The target was a sigma-54-dependent Fis family transcriptional regulator from a Spirochaetota bacterium.

Target sequence, possibly a single domain: MKDILARILIVDDEDIVLKSCLRVLQKLDYEIDTAYSGQTALDNLEKKKYDIVVTDLMMPGMDGMQLLEEIKKRYPDVIVIIFTGYATVDTTRQALKAGAFDYIPKPFTPDELRNVIDNAVKSLKNKK

Starting minibinder sequence: DEEKQLKRFIKLYGKFVKYDSKELRLFLKIYESVKDDEELKEIFLDYLDLLIFAILFYSKKGDVKGFEKQFKKSIEGLRNEIKEAKEKNQ

A model of the two together, with the target as the first chain:
Amino acid sequence: MKDILARILIVDDEDIVLKSCLRVLQKLDYEIDTAYSGQTALDNLEKKKYDIVVTDLMMPGMDGMQLLEEIKKRYPDVIVIIFTGYATVDTTRQALKAGAFDYIPKPFTPDELRNVIDNAVKSLKNKK
Amino acid sequence: DEEKQLKRFIKLYGKFVKYDSKELRLFLKIYESVKDDEELKEIFLDYLDLLIFAILFYSKKGDVKGFEKQFKKSIEGLRNEIKEAKEKNQ
């Protein structure tokens, strides 16, 4: 039985983004769930423990800044990474100041996604 | 179906970029060089799927130059990953 390296929740309202992340990450030793909204992401976080949340900032309803702030309040050990496809430089900077670990550009290459996730996973392991 | 996805990308490329490019020819040459090696082909297919995402993204914005920059970056990443995979299997 292989041990999983991390439990990851991918949050984006665009199916193509979720499918792209799964394509790249499913081949690795991660457990990956997806959510289509900030509220659905919070519902998942109440039911299951995640190490990493990757979220778009621009979502209808609860946006990614609201999700980031709520996660850091309720689940301070969860690493939050943001997607920066539709966000301005200013909103990306605000997210980082609010406690986001890093960002992933949209569109992304497979290695850009893998590298940011790998760095987050290494950050988790360094706590031990 | 890998061939259907590649044809889809070429069609989107022709409609959006509207000219033949060194980058497109290089990308197609890479496919021909890896299509018979399952490991290398899977690396190519990861990049192809994400390039379909990229061209749809930039098409909504009407930003050909943004896509071209992303495409060049993607080709560089693809070539590097293929090189690393070949070195690992020496």

All structures and binding effects here were computed, and would need experiments to confirm them.

In the first trial, the Glu42Asp and Glu81Asp variant was predicted to associate with the target more readily than the template (the best design so far, here the starting one). On binder helix 3, Asp42 kept the salt bridges to the target's Arg23 and Lys27. On helix 4, Asp81 still paired with the target's Arg114 but no longer sat close to its Asp111. The shorter acid may have eased that repulsion, though neither mutation was tested alone. Both were carried forward.

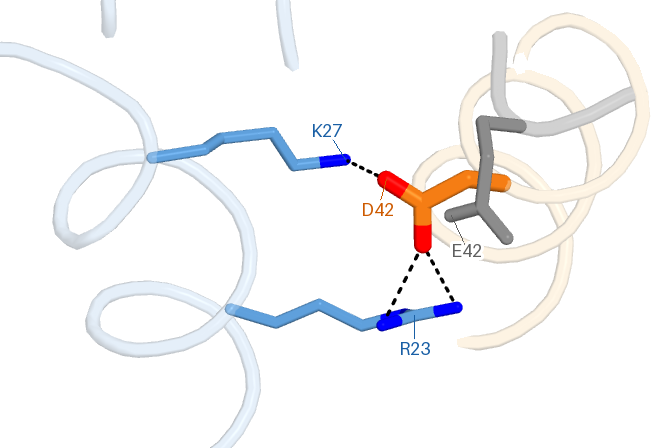
Glu42Asp beside the target's Arg23 and Lys27, with the old side chain gray, the new one orange and target residues blue. Throughout, dashed lines are the polar contacts of just the one model drawn; a bond that most other predictions lack is treated as absent in the text.

Introduced into the template, Tyr47Val, Ala54Leu and Asp81Trp produced a large loss in predicted binding. The variant could not be placed reliably on the target. In the template, Tyr47 had rested against the target's Pro110 and hydrogen-bonded to its Asp111, Ala54 had fitted against its Pro107, and Asp81 had paired with its Arg114. Any of these could have been disrupted, and the mutations were dropped.

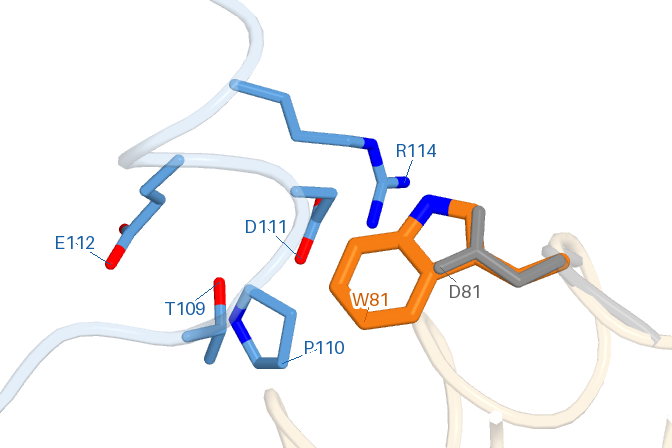
Asp81Trp near the target's Pro110, Asp111 and Arg114, with the variant overlaid on the earlier design's pose.

Gly77His and Asp81Trp pushed predicted binding sharply downward, again leaving no trustworthy model of the complex. The binder's Gly77 had only grazed the target's Asp111. Two bulky rings on helix 4 may have crowded this edge, and tryptophan could not replace the salt bridge to the target's Arg114. Asp81Trp was shared with the previous trial, which made it a suspect without isolating it. The template was retained.

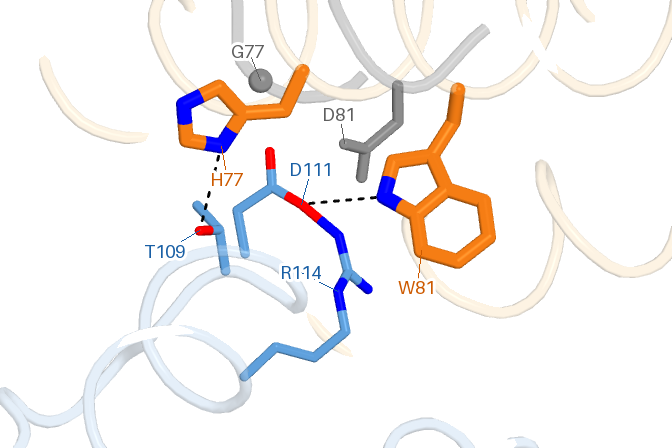
Gly77His and Asp81Trp with the target's Thr109, Asp111 and Arg114.

The Leu50Phe variant was expected to bind more readily than the template. From the middle of helix 3, leucine had touched the target's Ser20, Phe108 and Pro110. Phenylalanine kept these and also reached Cys21, Val24, Thr109 and Leu113. The larger ring apparently filled a mostly nonpolar pocket between target helices that leucine had left partly empty. Although the binder's Phe57 lost contact with the target's Tyr86, Phe50 joined the template.

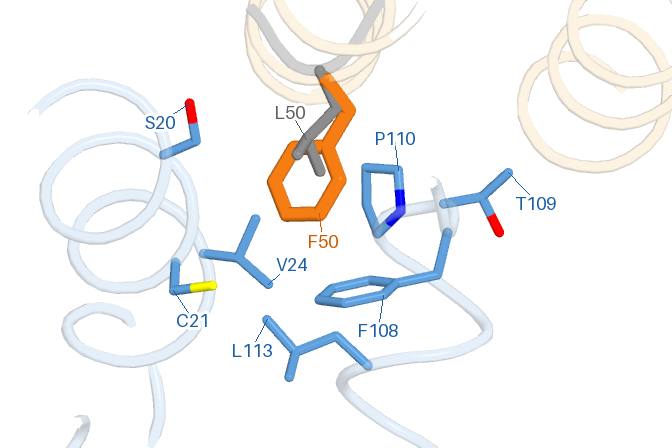
Leu50Phe among the target's Ser20, Cys21, Val24, Phe108, Pro110 and Leu113.

Added together, Asp49Ala, Lys61Arg and Gly77Ala produced a gain in predicted binding. The contacts did not explain it. Ala49 gave up a salt bridge to the target's Arg23, while Arg61 and Ala77 only brushed its Tyr86 and Asp111, respectively. The binder's Tyr47 also lost its hydrogen bond, and its Lys73 lost some packing. Alanine favors helices more than aspartate or glycine does, so a steadier binder was one possible cause. All three were carried forward.

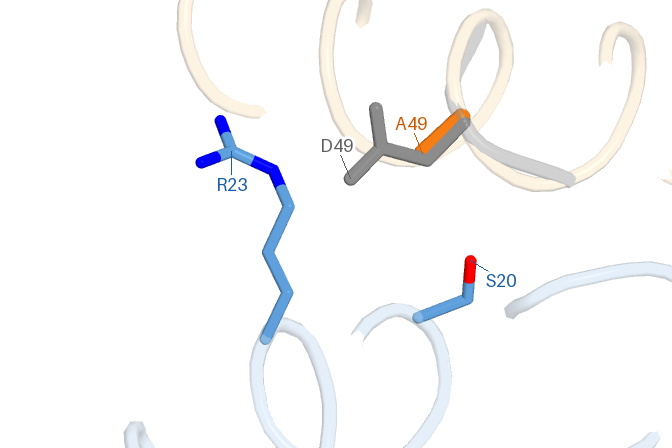
Asp49Ala next to the target's Ser20 and Arg23.

Basically, Leu45Ile, Lys60Arg and Asp81Glu left predicted binding where it was. On helix 3, Ile45 packed against the target's Arg23, which leucine had hardly reached, and Arg60 formed a salt bridge with its Glu14. Glu81 kept the pairing with the target's Arg114 but brought negative charge back near its Asp111. These effects may have cancelled, or each may have been small. The template did not change.

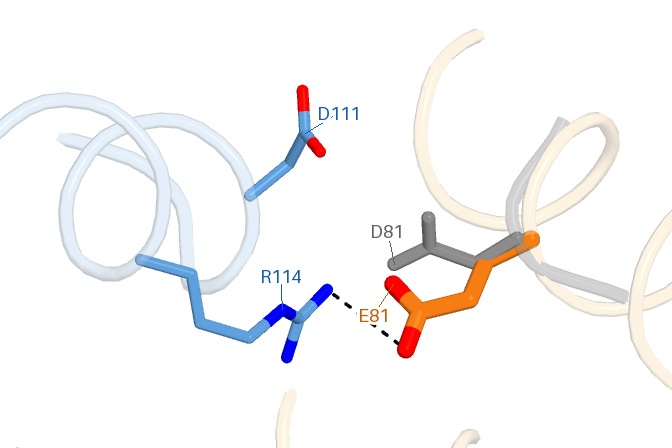
Asp81Glu with the target's Asp111 and Arg114.

The Asp46Glu variant was predicted to associate less readily than the template. Asp46, on helix 3, had bridged to the target's Arg23 and Lys27 while lying against its Val24 and Pro110. Glutamate kept the packing and the Lys27 bridge but traded the Arg23 bridge for one to the target's Arg114. The binder's Asp42 also lost a backbone hydrogen bond with the target's Arg23. Since the charge was unchanged, side-chain length appeared to matter here, and aspartate stayed.

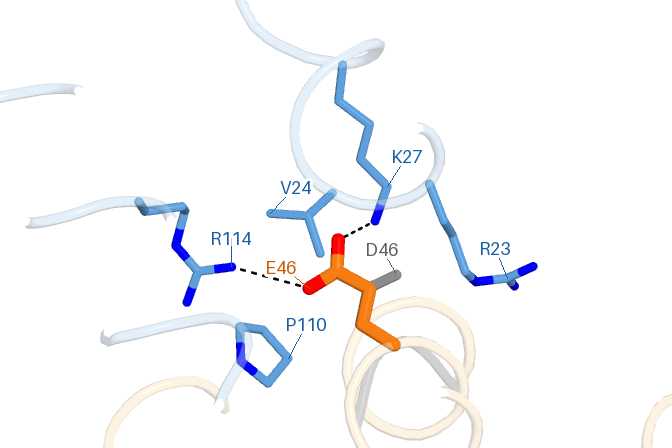
Asp46Glu among the target's Arg23, Val24, Lys27, Pro110 and Arg114.

Placed in the template, Tyr58Lys caused a large loss in computed binding. Both side chains, near the end of helix 3, packed against the target's Pro107, and the binder's Phe57 even gained contact with its Lys106, so the contacts alone did not account for the drop. Aromatic rings stack well on proline, and a flexible, charged lysine was probably a poor substitute. Tyr58 was kept.

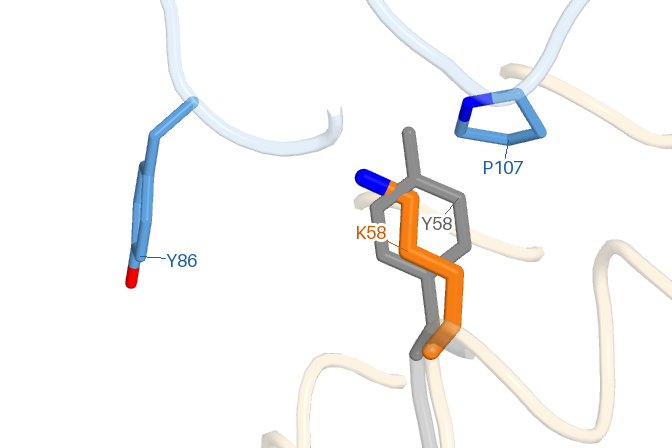
Tyr58Lys near the target's Tyr86 and Pro107.

Arg61Leu moved predicted binding essentially nowhere. Arginine had made only glancing contact with the target's Tyr86, and leucine had no consistent partner. Position 61 therefore seemed peripheral, which also suggested that Lys61Arg had contributed little to the earlier gain. The template kept Arg61.

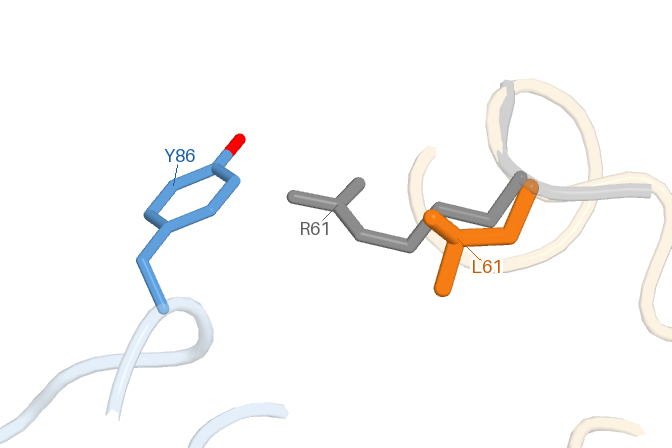
Arg61Leu beside the target's Tyr86.

The Tyr47Leu variant was expected to bind far less readily than the template. Tyrosine had lain against the target's Pro110, which leucine scarcely reached. The binder's Phe50, Phe53 and Lys73 also lost their contacts with the target's Leu113, Ile16 and Glu112, respectively. New polar contacts from binder positions 45, 46 and 49 did not compensate. The tyrosine ring may have set how helix 3 sat on the target, and it was retained.

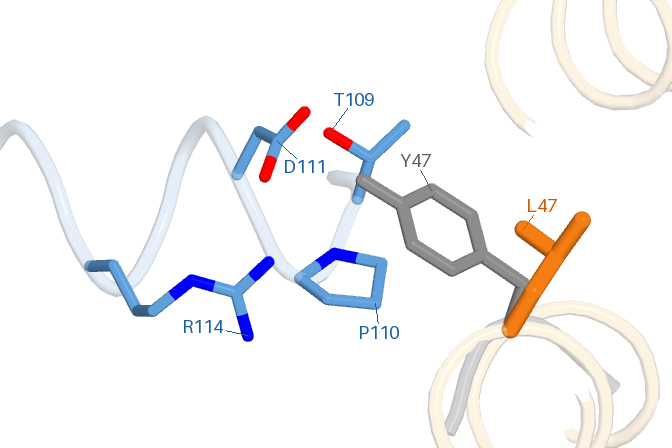
Tyr47Leu with the target's Thr109, Pro110, Asp111 and Arg114.

Introduced together, Asp46Arg, Tyr47Trp and Lys73Gln produced a large predicted loss, and no dependable binding pose emerged. Arg46 would have put positive charge beside the target's Arg23 and Lys27. Trp47 would have needed more room at its Pro110, and neutral Gln73, on helix 4, could not keep the salt bridge to its Glu112. The charge reversal was a plausible cause but was not isolated. None was adopted.

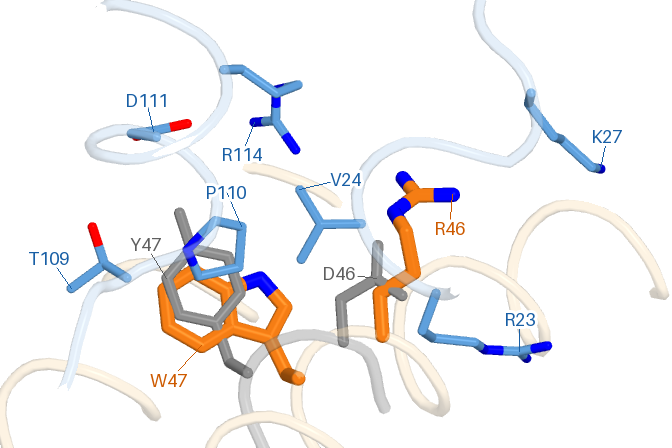
Asp46Arg and Tyr47Trp near the target's Arg23, Lys27, Pro110 and Arg114.

Asp42Glu and Leu45Arg pushed computed binding downward. Glu42 still formed salt bridges with the target's Arg23 and Lys27 but lacked the backbone hydrogen bond with Arg23. Arg45 stayed at the fringe of that same arginine, as leucine had, while adding a like charge. The result agreed with the first trial in hinting that the shorter acid suited position 42, though Arg45 could also have been responsible. Both were discarded.

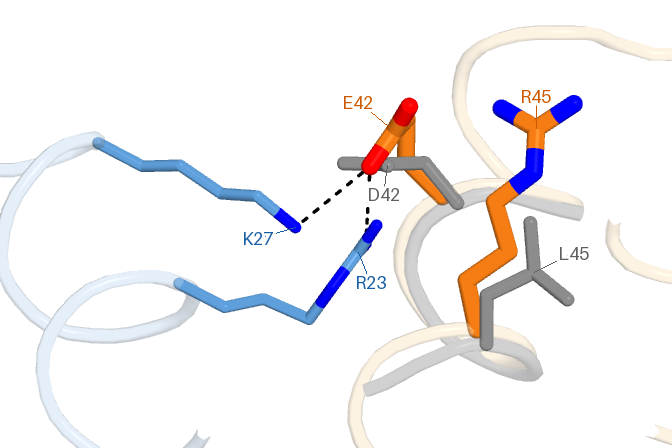
Asp42Glu and Leu45Arg beside the target's Arg23 and Lys27.

The Asp42Ala variant was predicted to associate less readily than the template. Alanine lost the salt bridges to the target's Arg23 and Lys27 and the hydrogen bond with Arg23, leaving only a backbone hydrogen bond with Lys27. As a single mutation, it gave direct support for an acid facing this positive patch, so Asp42 remained.

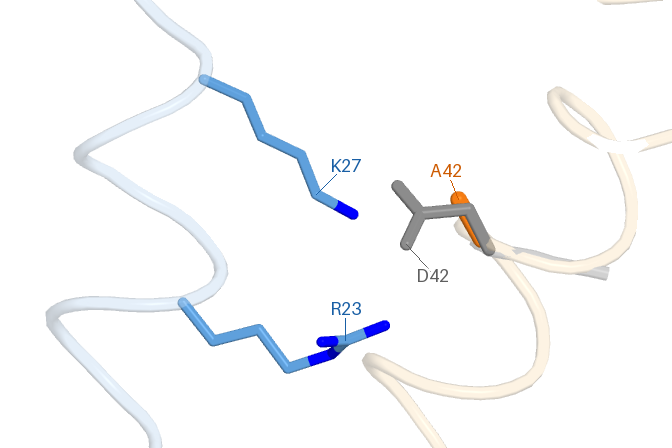
Asp42Ala with the target's Arg23 and Lys27.

In the template, Phe53Ser and Arg61Thr produced a loss in predicted binding. Phe53, on helix 3, had spanned the target's Ile16, Val17, Lys106 and Pro107, whereas the small, polar serine touched only Ile16. Thr61 made no lasting contact, and a new salt bridge from the binder's Lys60 to the target's Glu14 did not make up the difference. Because position 61 had tolerated leucine, the missing ring was the likelier cause. Neither mutation was kept.

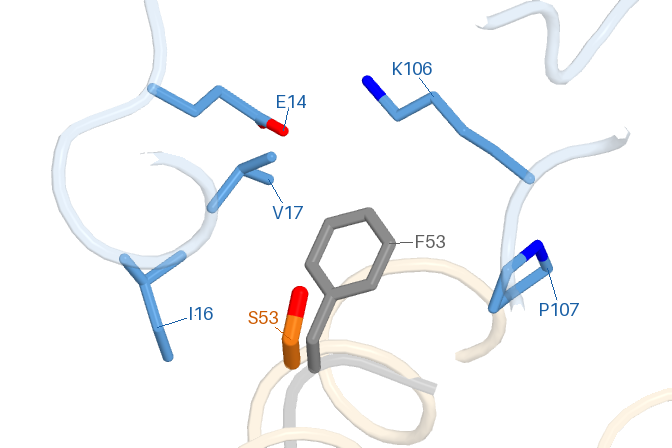
Phe53Ser among the target's Ile16, Val17, Lys106 and Pro107.

Phe50Ala, Arg61Trp and Ala77Asp drove predicted binding steeply downward, leaving the binder's placement uncertain. Alanine would have vacated the pocket that Phe50 filled around the target's Val24, Phe108 and Leu113. Asp77 would have set an acid near the target's Asp111, and Trp61 added bulk at the periphery. An emptied pocket fitted the earlier result for Leu50Phe, although the three effects could not be separated. The template stood.

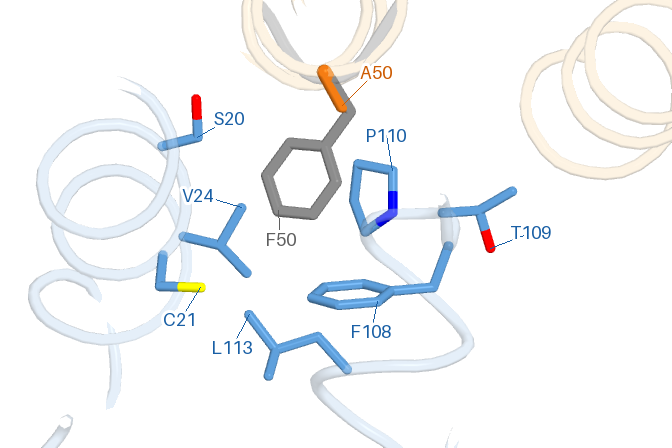
Phe50Ala facing the target's Ser20, Val24, Phe108 and Leu113, with the variant overlaid on the earlier design's pose.

The Leu45Val and Glu76Lys variant was expected to bind about as readily as the template. Like isoleucine before it, Val45 packed against the target's Arg23 with no evident benefit. Position 76, on helix 4, had no steady target partner with either charge, which probably explained why the reversal was tolerated. The mutations were not carried forward.

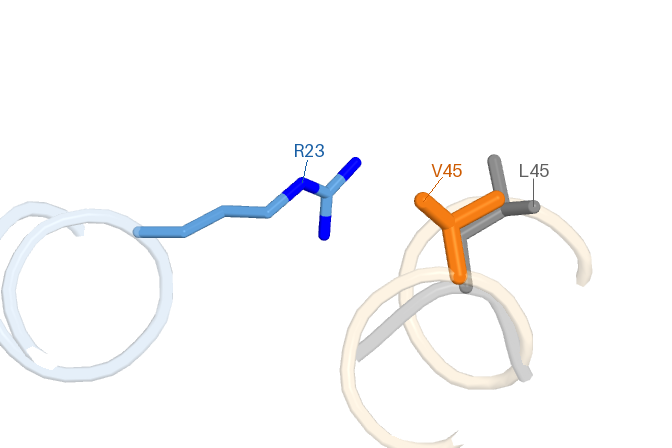
Leu45Val beside the target's Arg23.

Introduced into the template, Leu45Ile and Tyr58Leu produced a predicted loss in binding. Ile45 again lay against the target's Arg23, and Leu58 still touched its Pro107. Ile45 had already appeared in a neutral trial, so suspicion fell on position 58. With neither leucine nor lysine matching tyrosine, the proline seemed to favor a flat aromatic face over mere contact. The template was unchanged.

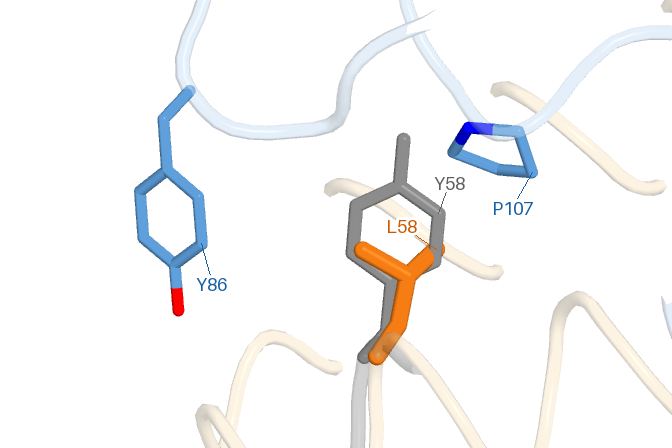
Tyr58Leu near the target's Tyr86 and Pro107.

Taken together, Leu45Trp, Ala54Trp and Phe57Gln pushed predicted binding far downward. Trp45 packed on the target's Arg23, while Trp54 extended from its Pro107 to Lys106 and Phe108, hydrogen-bonding to the Phe108 backbone. Gln57 exchanged packing on the target's Gly85 and Pro107 for a hydrogen bond to its Glu14. Despite other new contacts, the binder's Asp42 lost its hydrogen bond with the target's Arg23, Phe50 lost the target's Leu113, and Phe53 lost its Lys106. Bulk at position 54 may have shifted helix 3, though losing the Phe57 ring could also have mattered. All three were dropped.

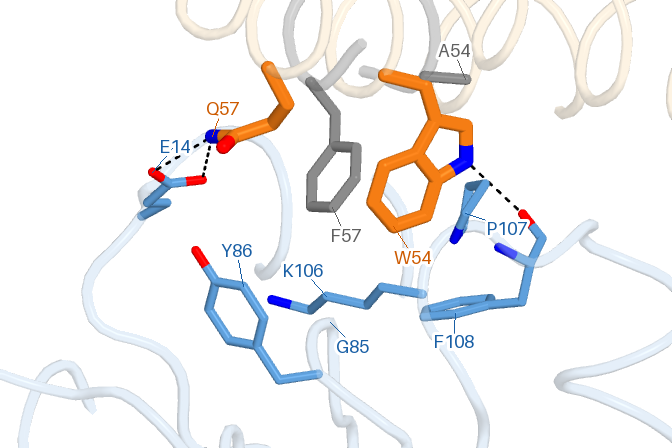
Ala54Trp and Phe57Gln among the target's Glu14, Gly85, Lys106, Pro107 and Phe108.

The Asp46Ala and Leu56Tyr variant was predicted to associate far less readily than the template, and it gave no convincing complex. Alanine could not supply the salt bridges to the target's Arg23 and Lys27. Tyr56 put a larger side chain on helix 3 where leucine had just skimmed the target's Ile16. Its share of the loss was unknown, but every variant that replaced Asp46 had fared worse. Neither mutation was adopted.

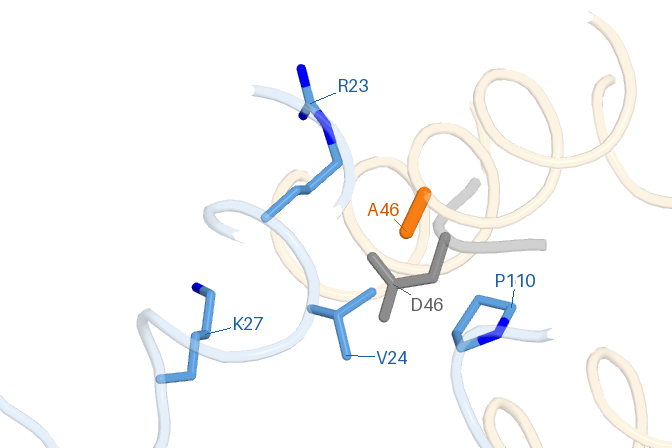
Asp46Ala with the target's Arg23, Val24, Lys27 and Pro110.

The best design overall was the template reached in the fifth trial, carrying Glu42Asp, Asp49Ala, Leu50Phe, Lys61Arg, Gly77Ala and Glu81Asp. It was predicted to bind far better than the starting design, with a confidently modelled interface.

Final sequence: DEEKQLKRFIKLYGKFVKYDSKELRLFLKIYESVKDDEELKDIFLDYLAFLIFAILFYSKRGDVKGFEKQFKKSIEALRNDIKEAKEKNQ

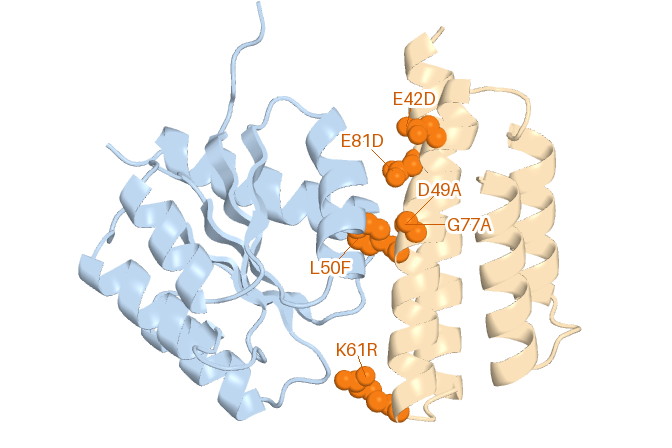
The final complex, with the target pale blue, the binder pale orange and the side chains that differ from the start shown as orange spheres.

The predictions favored a binder that laid a row of aromatic side chains along helix 3. Phe50 filled the target's pocket around Val24, Phe108 and Leu113 better than leucine did. Tyr47 covered the target's Pro110 and Tyr58 its Pro107, and the nonaromatic replacements tried singly at these positions were very costly. Evidence from combined mutations also supported Phe53 over the target's Ile16 and Val17, Phe57 by its Gly85 and Pro107, and a small residue such as alanine at position 54.

Around this core, the predictions favored short acids at binder positions 42 and 46, facing the target's Arg23 and Lys27, with even glutamate a poorer fit at 46. Less directly, they supported Asp81 against the target's Arg114, Lys73 against its Glu112, and alanines at 49 and 77. Positions 45, 61 and 76 tolerated some variation. The changes to avoid were removing the aromatic rings, neutralizing or reversing the acids at 42 and 46, and probably adding bulk at 54, 77 or 81. Extra contacts at the rim did not raise predicted binding when the central packing was disturbed.